Antibody Fv variants against a peptidyl-prolyl cis-trans isomerase

The target is a peptidyl-prolyl cis-trans isomerase: MTAQNGSTVKVHYTGTLKEDGSQFDSSEGREPLEFKLGEGMVIAGFEKAVIGKSAGDTVTVEIPPEEGYGSPSEELVFQVRREQLPPTVELEEGIMLEIRTEDGQPAYVRVTEFDEELVTLDGNHPLSGQTLVFDIEIVEVA

The starting Fv, with heavy (HC) and light (LC) chains each numbered sequentially: VH: QVQLQESGPGLVKPSQTLSLTCSFSGFSSSNSTPAIGWIRQPSGKGLEWLAHIYSYPAKSYNPSLKSRLTISKDTSKNQVSLKITSVTAADTAVYFCAHKLGLVQVFDYWGQGTLVTVSS VL: DIQMTQSTSSLSASVGDRVTITCRASQSISKYLNWYQQKPGKAVKLLIYYASFLQSGVPSRFSGSGSGTDYTLTISSLQQEDFATYFCQQNYSYPWTFGQGTKLEIK

Computed backbone of the complex, before any changes:
Amino acid sequence: MTAQNGSTVKVHYTGTLKEDGSQFDSSEGREPLEFKLGEGMVIAGFEKAVIGKSAGDTVTVEIPPEEGYGSPSEELVFQVRREQLPPTVELEEGIMLEIRTEDGQPAYVRVTEFDEELVTLDGNHPLSGQTLVFDIEIVEVA
Amino acid sequence: QVQLQESGPGLVKPSQTLSLTCSFSGFSSSNSTPAIGWIRQPSGKGLEWLAHIYSYPAKSYNPSLKSRLTISKDTSKNQVSLKITSVTAADTAVYFCAHKLGLVQVFDYWGQGTLVTVSS
Amino acid sequence: DIQMTQSTSSLSASVGDRVTITCRASQSISKYLNWYQQKPGKAVKLLIYYASFLQSGVPSRFSGSGSGTDYTLTISSLQQEDFATYFCQQNYSYPWTFGQGTKLEIK
């Protein structure tokens, strides 16, 4: 049986960043992950790599940002002054902050750079712009 | 086999900092920390998501806790830690750590939890 | 924040019964809905994710369904080990939130 849209699949996988080889996610040491193709349960490049495969197949795929967590948008990157943030927040790279838009709605951003005066905030997904490498084993197709 | 174990002080006085540690094992010889989250449950109440941390430099916090939270990792010790500053009686709860599976964004394995009481 | 409501705080049932537990979100969550089981003194257990997918090792008597704002967990033939508290949880948007729980008690 070959995987296609509408198929339910069980997989093992390990995801690494192409840039430095660091692992960001894995099913290793656990039961296989089950999901249905064509419903957007996982990133598009992962679904694409599984389509056409059968149980017992293995695949290594490079997933470009547009099929992964997206290309970064510079419109979502901006600076604020340190005093505009709560003084009790200890800043560090990657920390998520809640901010309020002009409409009063919450928005979530991450700190990417900072010093005593300025803080750079980024509303993009942390893995945006990254090329991902997935090693995928197809355990079952139904 | 993935295993997770919380450890904490048991009793903390108001206004102090609560420090918790999640020790994990069963993740292969990877040189990275798996994604770990913290969830708490006050006595007789529901579950509240607090924070999670990834192998890459990203962290997510529940904004309702007004930046009182700090999550950090020590990859060499296979540990993830959570600190909560300026605790009050409202922070009395059972605290759980859990593995977060990134591809589908779920907490697929949990520790047994550790009770922390905030009392004078 | 998305509020998750489990309208029933406790249910009494007998072994062999069919049990349905409901969960309502304050807005559509597009099936980003998980179910967890909690027993005293034990780790919380993931049962179902994405509304209807069973976590590996979960007995087939458990099933989930729903879409939009309304979701259900069904136990088709209740077993002695199923007496526990059940929580729904949405992972559609931050902050991730849980229902208050439904305690399933032996009759």

All structures and binding changes are computed predictions, not measurements.

1. The binder is altered by changing HC serine 60 to asparagine, and its predicted grip stays about the same. HC Ser60, in CDR-H2, rests against target Met96 and hydrogen-bonds to target Arg110. Asparagine keeps only the Met96 contact. Elsewhere, hydrogen bonds form to the target backbone at Gln23 and Phe24 while that to Glu39 disappears, so gains and losses may cancel. The starting design remains the current lead.

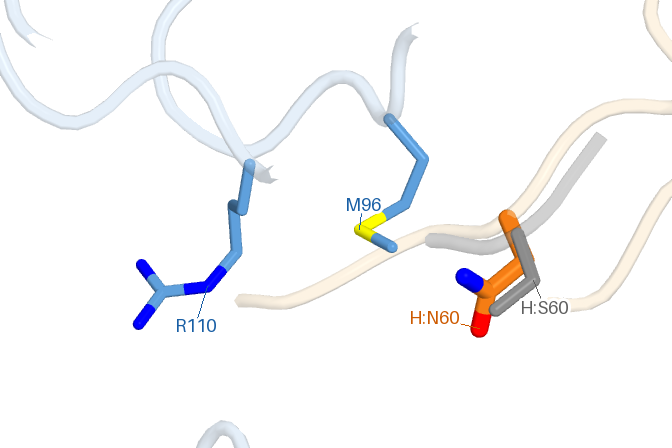
HC serine 60 to asparagine, with the old side chain gray, the new one orange, and target Met96 and Arg110 blue. Throughout, dashed lines are the polar contacts of just the one model drawn; some don't hold up in repeat predictions, and the text doesn't count them.

2. The substitution is HC lysine 59 to glutamate, and the computed verdict is destabilizing for binding. This CDR-H2 lysine forms a salt bridge with target Glu92, while its backbone hydrogen-bonds to target Gly94, Met96 and Arg110. The variant cannot be placed reliably, but repulsion between the new carboxylate and Glu92 is a plausible cause. Lysine stays.

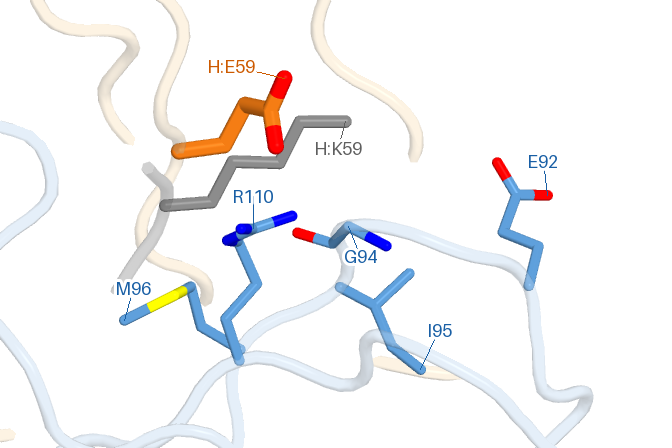
HC lysine 59 to glutamate, with target Glu92, Gly94, Met96 and Arg110.

3. With HC tyrosine 56 changed to arginine, predicted binding falls. The tyrosine ring, also in CDR-H2, lies against target Phe24, Pro126 and Leu127. No dependable structure emerges for the variant, though a flexible, charged side chain probably suits this nonpolar patch poorly. The current lead is unchanged.

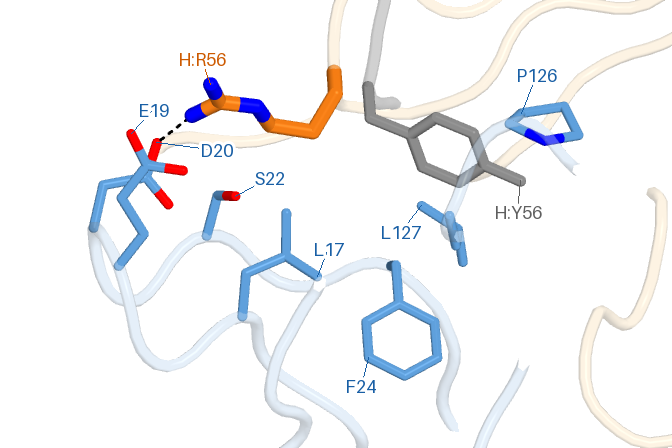
HC tyrosine 56 to arginine, with target residues including Phe24, Pro126 and Leu127.

4. The HC tyrosine 56 to phenylalanine variant is expected to be less able to bind the target. Phenylalanine preserves the ring and removes only the hydroxyl, which has no identified hydrogen-bond partner on the target. The variant's placement is uncertain, and the contacts do not explain the loss. Tyrosine is retained.

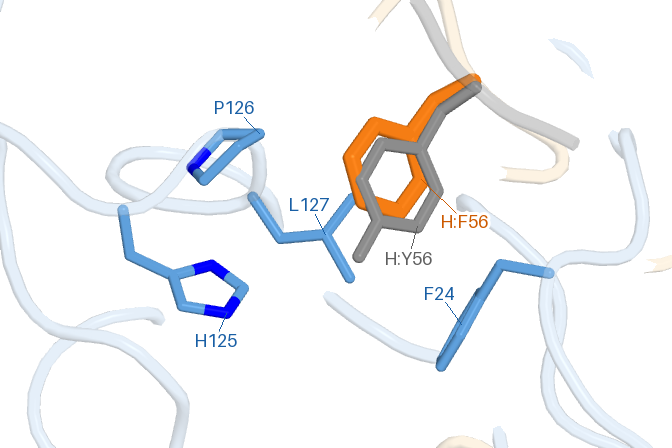
HC tyrosine 56 to phenylalanine, with target Phe24, His125, Pro126 and Leu127.

5. HC glycine 102 to valine: modelled binding improves greatly over the current lead. Glycine, in CDR-H3, offers only a backbone hydrogen bond to target Asp25. Valine preserves it and adds packing against target Phe24 and Asp25, suggesting that a compact, branched side chain fills unused space. Among the accompanying changes, the HC Pro57 backbone bonds to target Arg110, and HC Leu103 loses touch with target Leu33. This variant becomes the current lead.

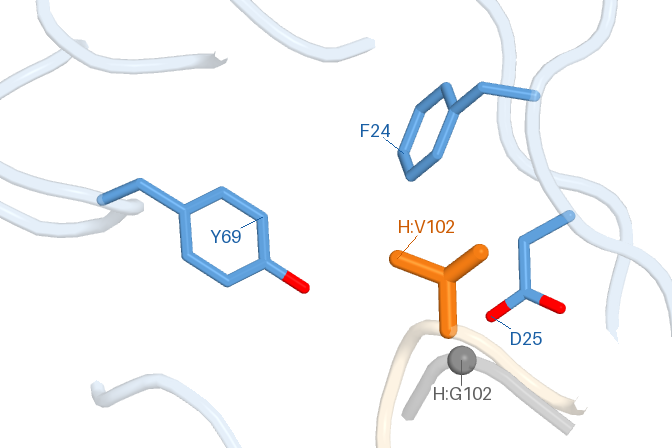
HC glycine 102 to valine, with target Phe24, Asp25 and Tyr69.

6. The model indicates that HC alanine 58 to glycine greatly weakens the interface. The CDR-H2 alanine touches target Pro126, whereas glycine makes no lasting contact. Its neighbours also lose backbone hydrogen bonds, HC Pro57 to target Arg110 and HC Lys59 to target Gly94. Removing the methyl group may both cost packing and make the loop too mobile. Alanine stays.

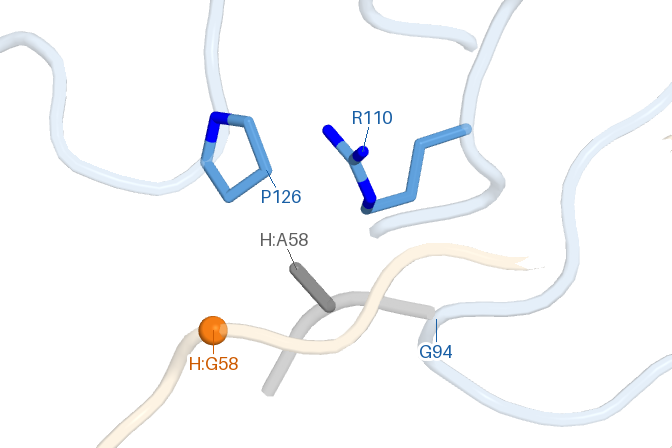
HC alanine 58 to glycine, with target Gly94, Arg110 and Pro126.

7. This step changes HC serine 29 to asparagine, leaving the predicted grip much as it was. Either small polar residue at this CDR-H1 position rests against target Gln23. Farther away, LC Tyr94 gains packing and a backbone hydrogen bond with target Tyr108, while LC Tyr50 loses its bond to target Glu39. The substitution is not carried forward.

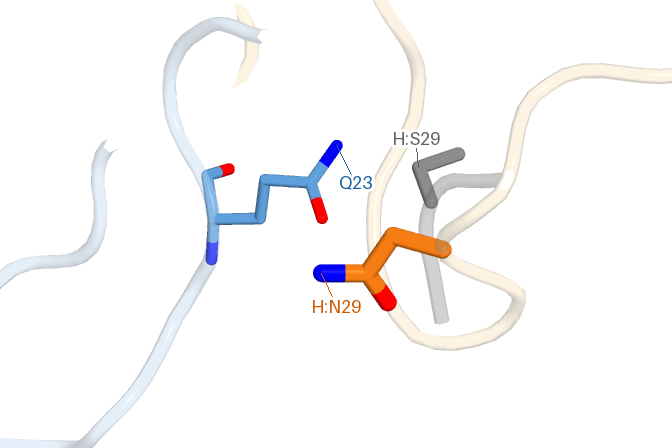
HC serine 29 to asparagine, with target Gln23.

8. The substitutions are HC proline 57 to tyrosine and LC phenylalanine 53 to glutamate, and the computed verdict is strongly destabilizing for binding. HC Pro57 contacts target Glu93 and Arg110, while LC Phe53, in CDR-L2, covers target Glu34, Phe35, Lys36 and Met41. The variant has no trustworthy bound arrangement. Losing proline could loosen CDR-H2, and glutamate could be repelled by target Glu34, but the effects cannot be separated. Neither substitution is kept.

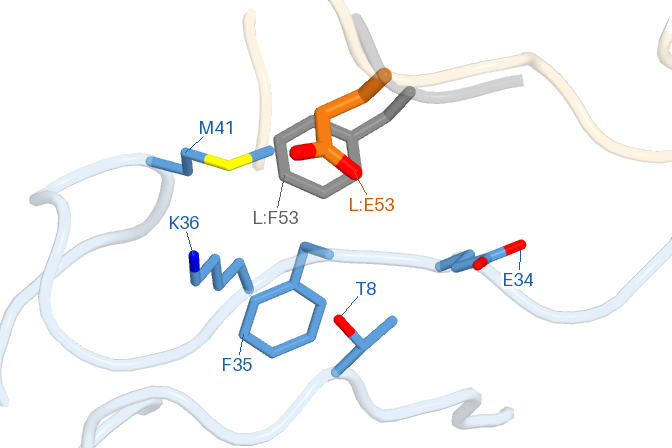
LC phenylalanine 53 to glutamate, with target Glu34, Phe35, Lys36 and Met41.

9. With HC tyrosine 56 to alanine and LC tyrosine 50 to leucine in place, predicted binding falls steeply. Alanine no longer holds onto target Phe24, Pro126 or Leu127. Leucine, in CDR-L2, still meets target Met41 but cannot reproduce the tyrosine's hydrogen bond to the backbone of target Glu39. The binder also shifts on the target. The result fits the earlier sensitivity of HC position 56, although either substitution could contribute. Both are set aside.

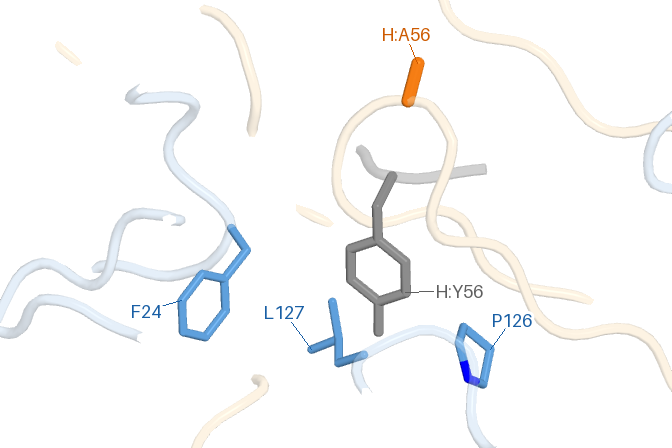
HC tyrosine 56 to alanine, with target Phe24, Pro126 and Leu127.

10. The variant combining HC alanine 58 to leucine with HC leucine 103 to tyrosine is expected to be far less able to bind. HC Ala58 sits against target Pro126, and HC Leu103, in CDR-H3, occupies a hydrophobic pocket formed by target Tyr13, Val42, Ile43, Phe46 and Phe134. Both replacements add bulk, so crowding at either site is plausible, but the variant is modelled too uncertainly to tell. The current lead stands.

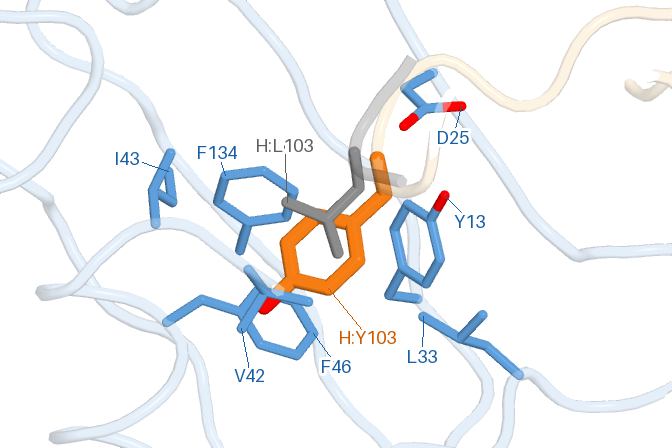
HC leucine 103 to tyrosine, overlaid on the earlier design's pose, with target residues including Tyr13, Val42, Ile43, Phe46 and Phe134.

11. LC serine 56 to lysine: modelled binding deteriorates relative to the current lead. This CDR-L2 serine touches target Glu31 and hydrogen-bonds to the backbone of target Pro32. Lysine lies against both but loses the hydrogen bond and forms no salt bridge with Glu31. That loss may outweigh the new packing, including that of LC Tyr94 with target Tyr108. Serine is retained.

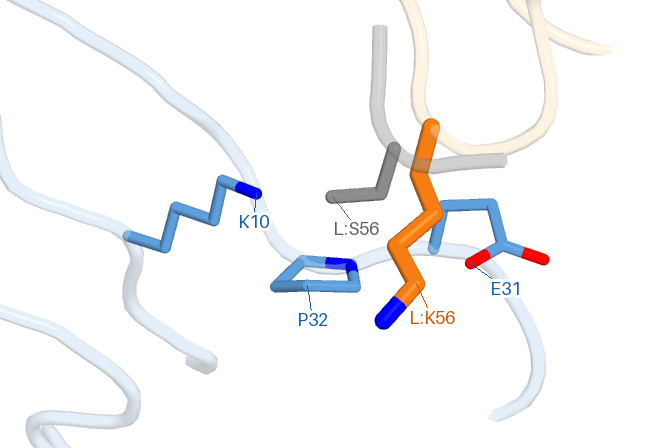
LC serine 56 to lysine, with target Lys10, Glu31 and Pro32.

12. According to the model, LC tyrosine 49 to tryptophan together with LC phenylalanine 53 to threonine strengthens the interface. At framework position 49, tryptophan keeps the contacts with target Leu33 and Met41 and the hydrogen bond to the Glu34 backbone, while its packing moves from Glu34 to Phe35. Threonine retains only Met41 among phenylalanine's partners, and LC Tyr50 loses its bond to target Glu39. The smaller residue may make room for the larger ring, but neither is tested alone. Both enter the current lead.

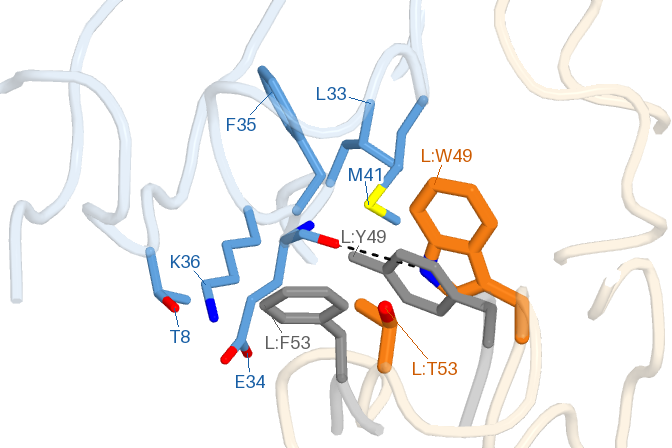
LC tyrosine 49 to tryptophan and LC phenylalanine 53 to threonine, with target Leu33, Glu34, Phe35, Lys36 and Met41.

13. The current lead is altered by changing HC serine 60 to asparagine, and its predicted grip tightens. In this background serine touches only target Met96, and asparagine adds a hydrogen bond to target Arg110. HC Ala58 and the HC Lys59 backbone also engage Arg110, and HC Pro57 meets target Glu93. In step 1 the same substitution removed a bond to Arg110, so its value appears to depend on how the surrounding interface is seated. Asparagine is carried forward.

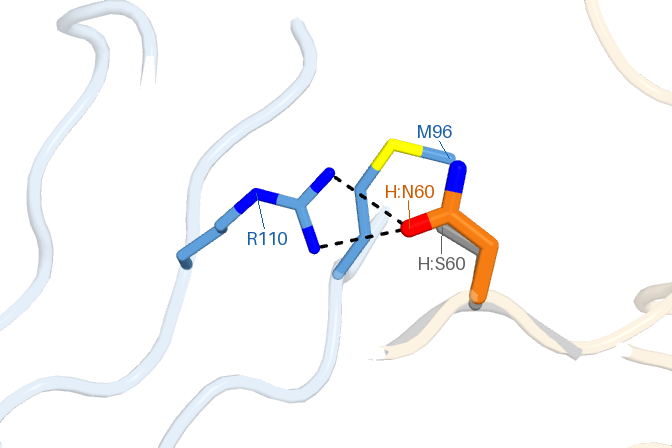
HC serine 60 to asparagine, with target Met96 and Arg110.

14. The substitution is HC valine 102 to lysine, and the computed verdict is strongly destabilizing for binding. Lysine keeps valine's contacts, reaches target Tyr69 and hydrogen-bonds to target His125. However, HC residues 57 to 59 lose the contacts gained in step 13. Their loss, together with the cost of drawing a charge out of water, may exceed the local gain. Valine stays.

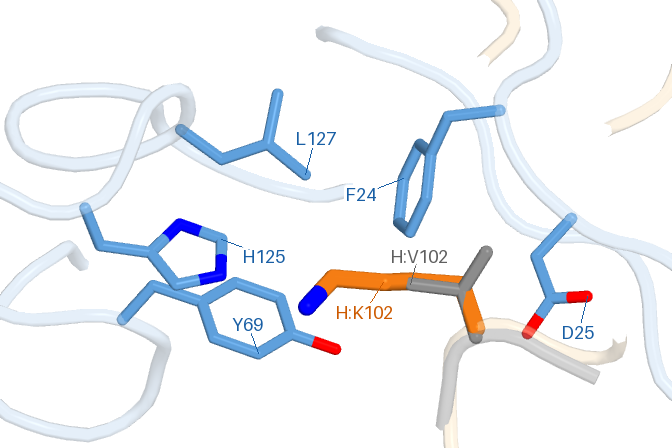
HC valine 102 to lysine, with target Phe24, Asp25, Tyr69 and His125.

The best design overall comes from step 13 and is predicted to bind far better than the start, with a confidently modelled interface. It carries HC Asn60, HC Val102, LC Trp49 and LC Thr53: VH: QVQLQESGPGLVKPSQTLSLTCSFSGFSSSNSTPAIGWIRQPSGKGLEWLAHIYSYPAKNYNPSLKSRLTISKDTSKNQVSLKITSVTAADTAVYFCAHKLVLVQVFDYWGQGTLVTVSS VL: DIQMTQSTSSLSASVGDRVTITCRASQSISKYLNWYQQKPGKAVKLLIWYASTLQSGVPSRFSGSGSGTDYTLTISSLQQEDFATYFCQQNYSYPWTFGQGTKLEIK

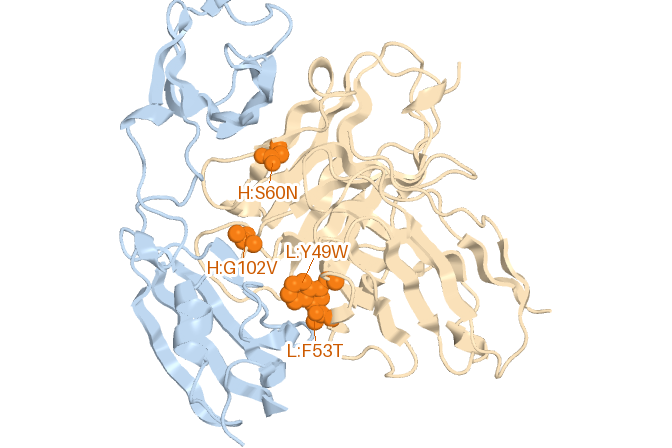
The final complex, with the target pale blue, the binder pale orange, and side chains that differ from the start as orange spheres.

Against this target, the predictions favor aliphatic side chains in CDR-H3: valine at HC 102 against target Phe24 and Asp25, and leucine at HC 103 in the hydrophobic pocket. In CDR-H2 they favor tyrosine at HC 56, alanine at HC 58 against target Pro126, and lysine at HC 59 opposite target Glu92. Asparagine at HC 60 is preferred once the other retained substitutions are present. On the light chain they favor LC Trp49 paired with LC Thr53 around target Met41, and serine at LC 56 to bond to the target backbone.

The predictions disfavor charge reversal at HC 59, arginine or even phenylalanine at HC 56, glycine at HC 58 or HC 102, and lysine at HC 102 or LC 56. Added bulk at HC 58 and HC 103, HC Tyr57 with LC Glu53, and HC Ala56 with LC Leu50 are also disfavored, though each is tested only as a pair.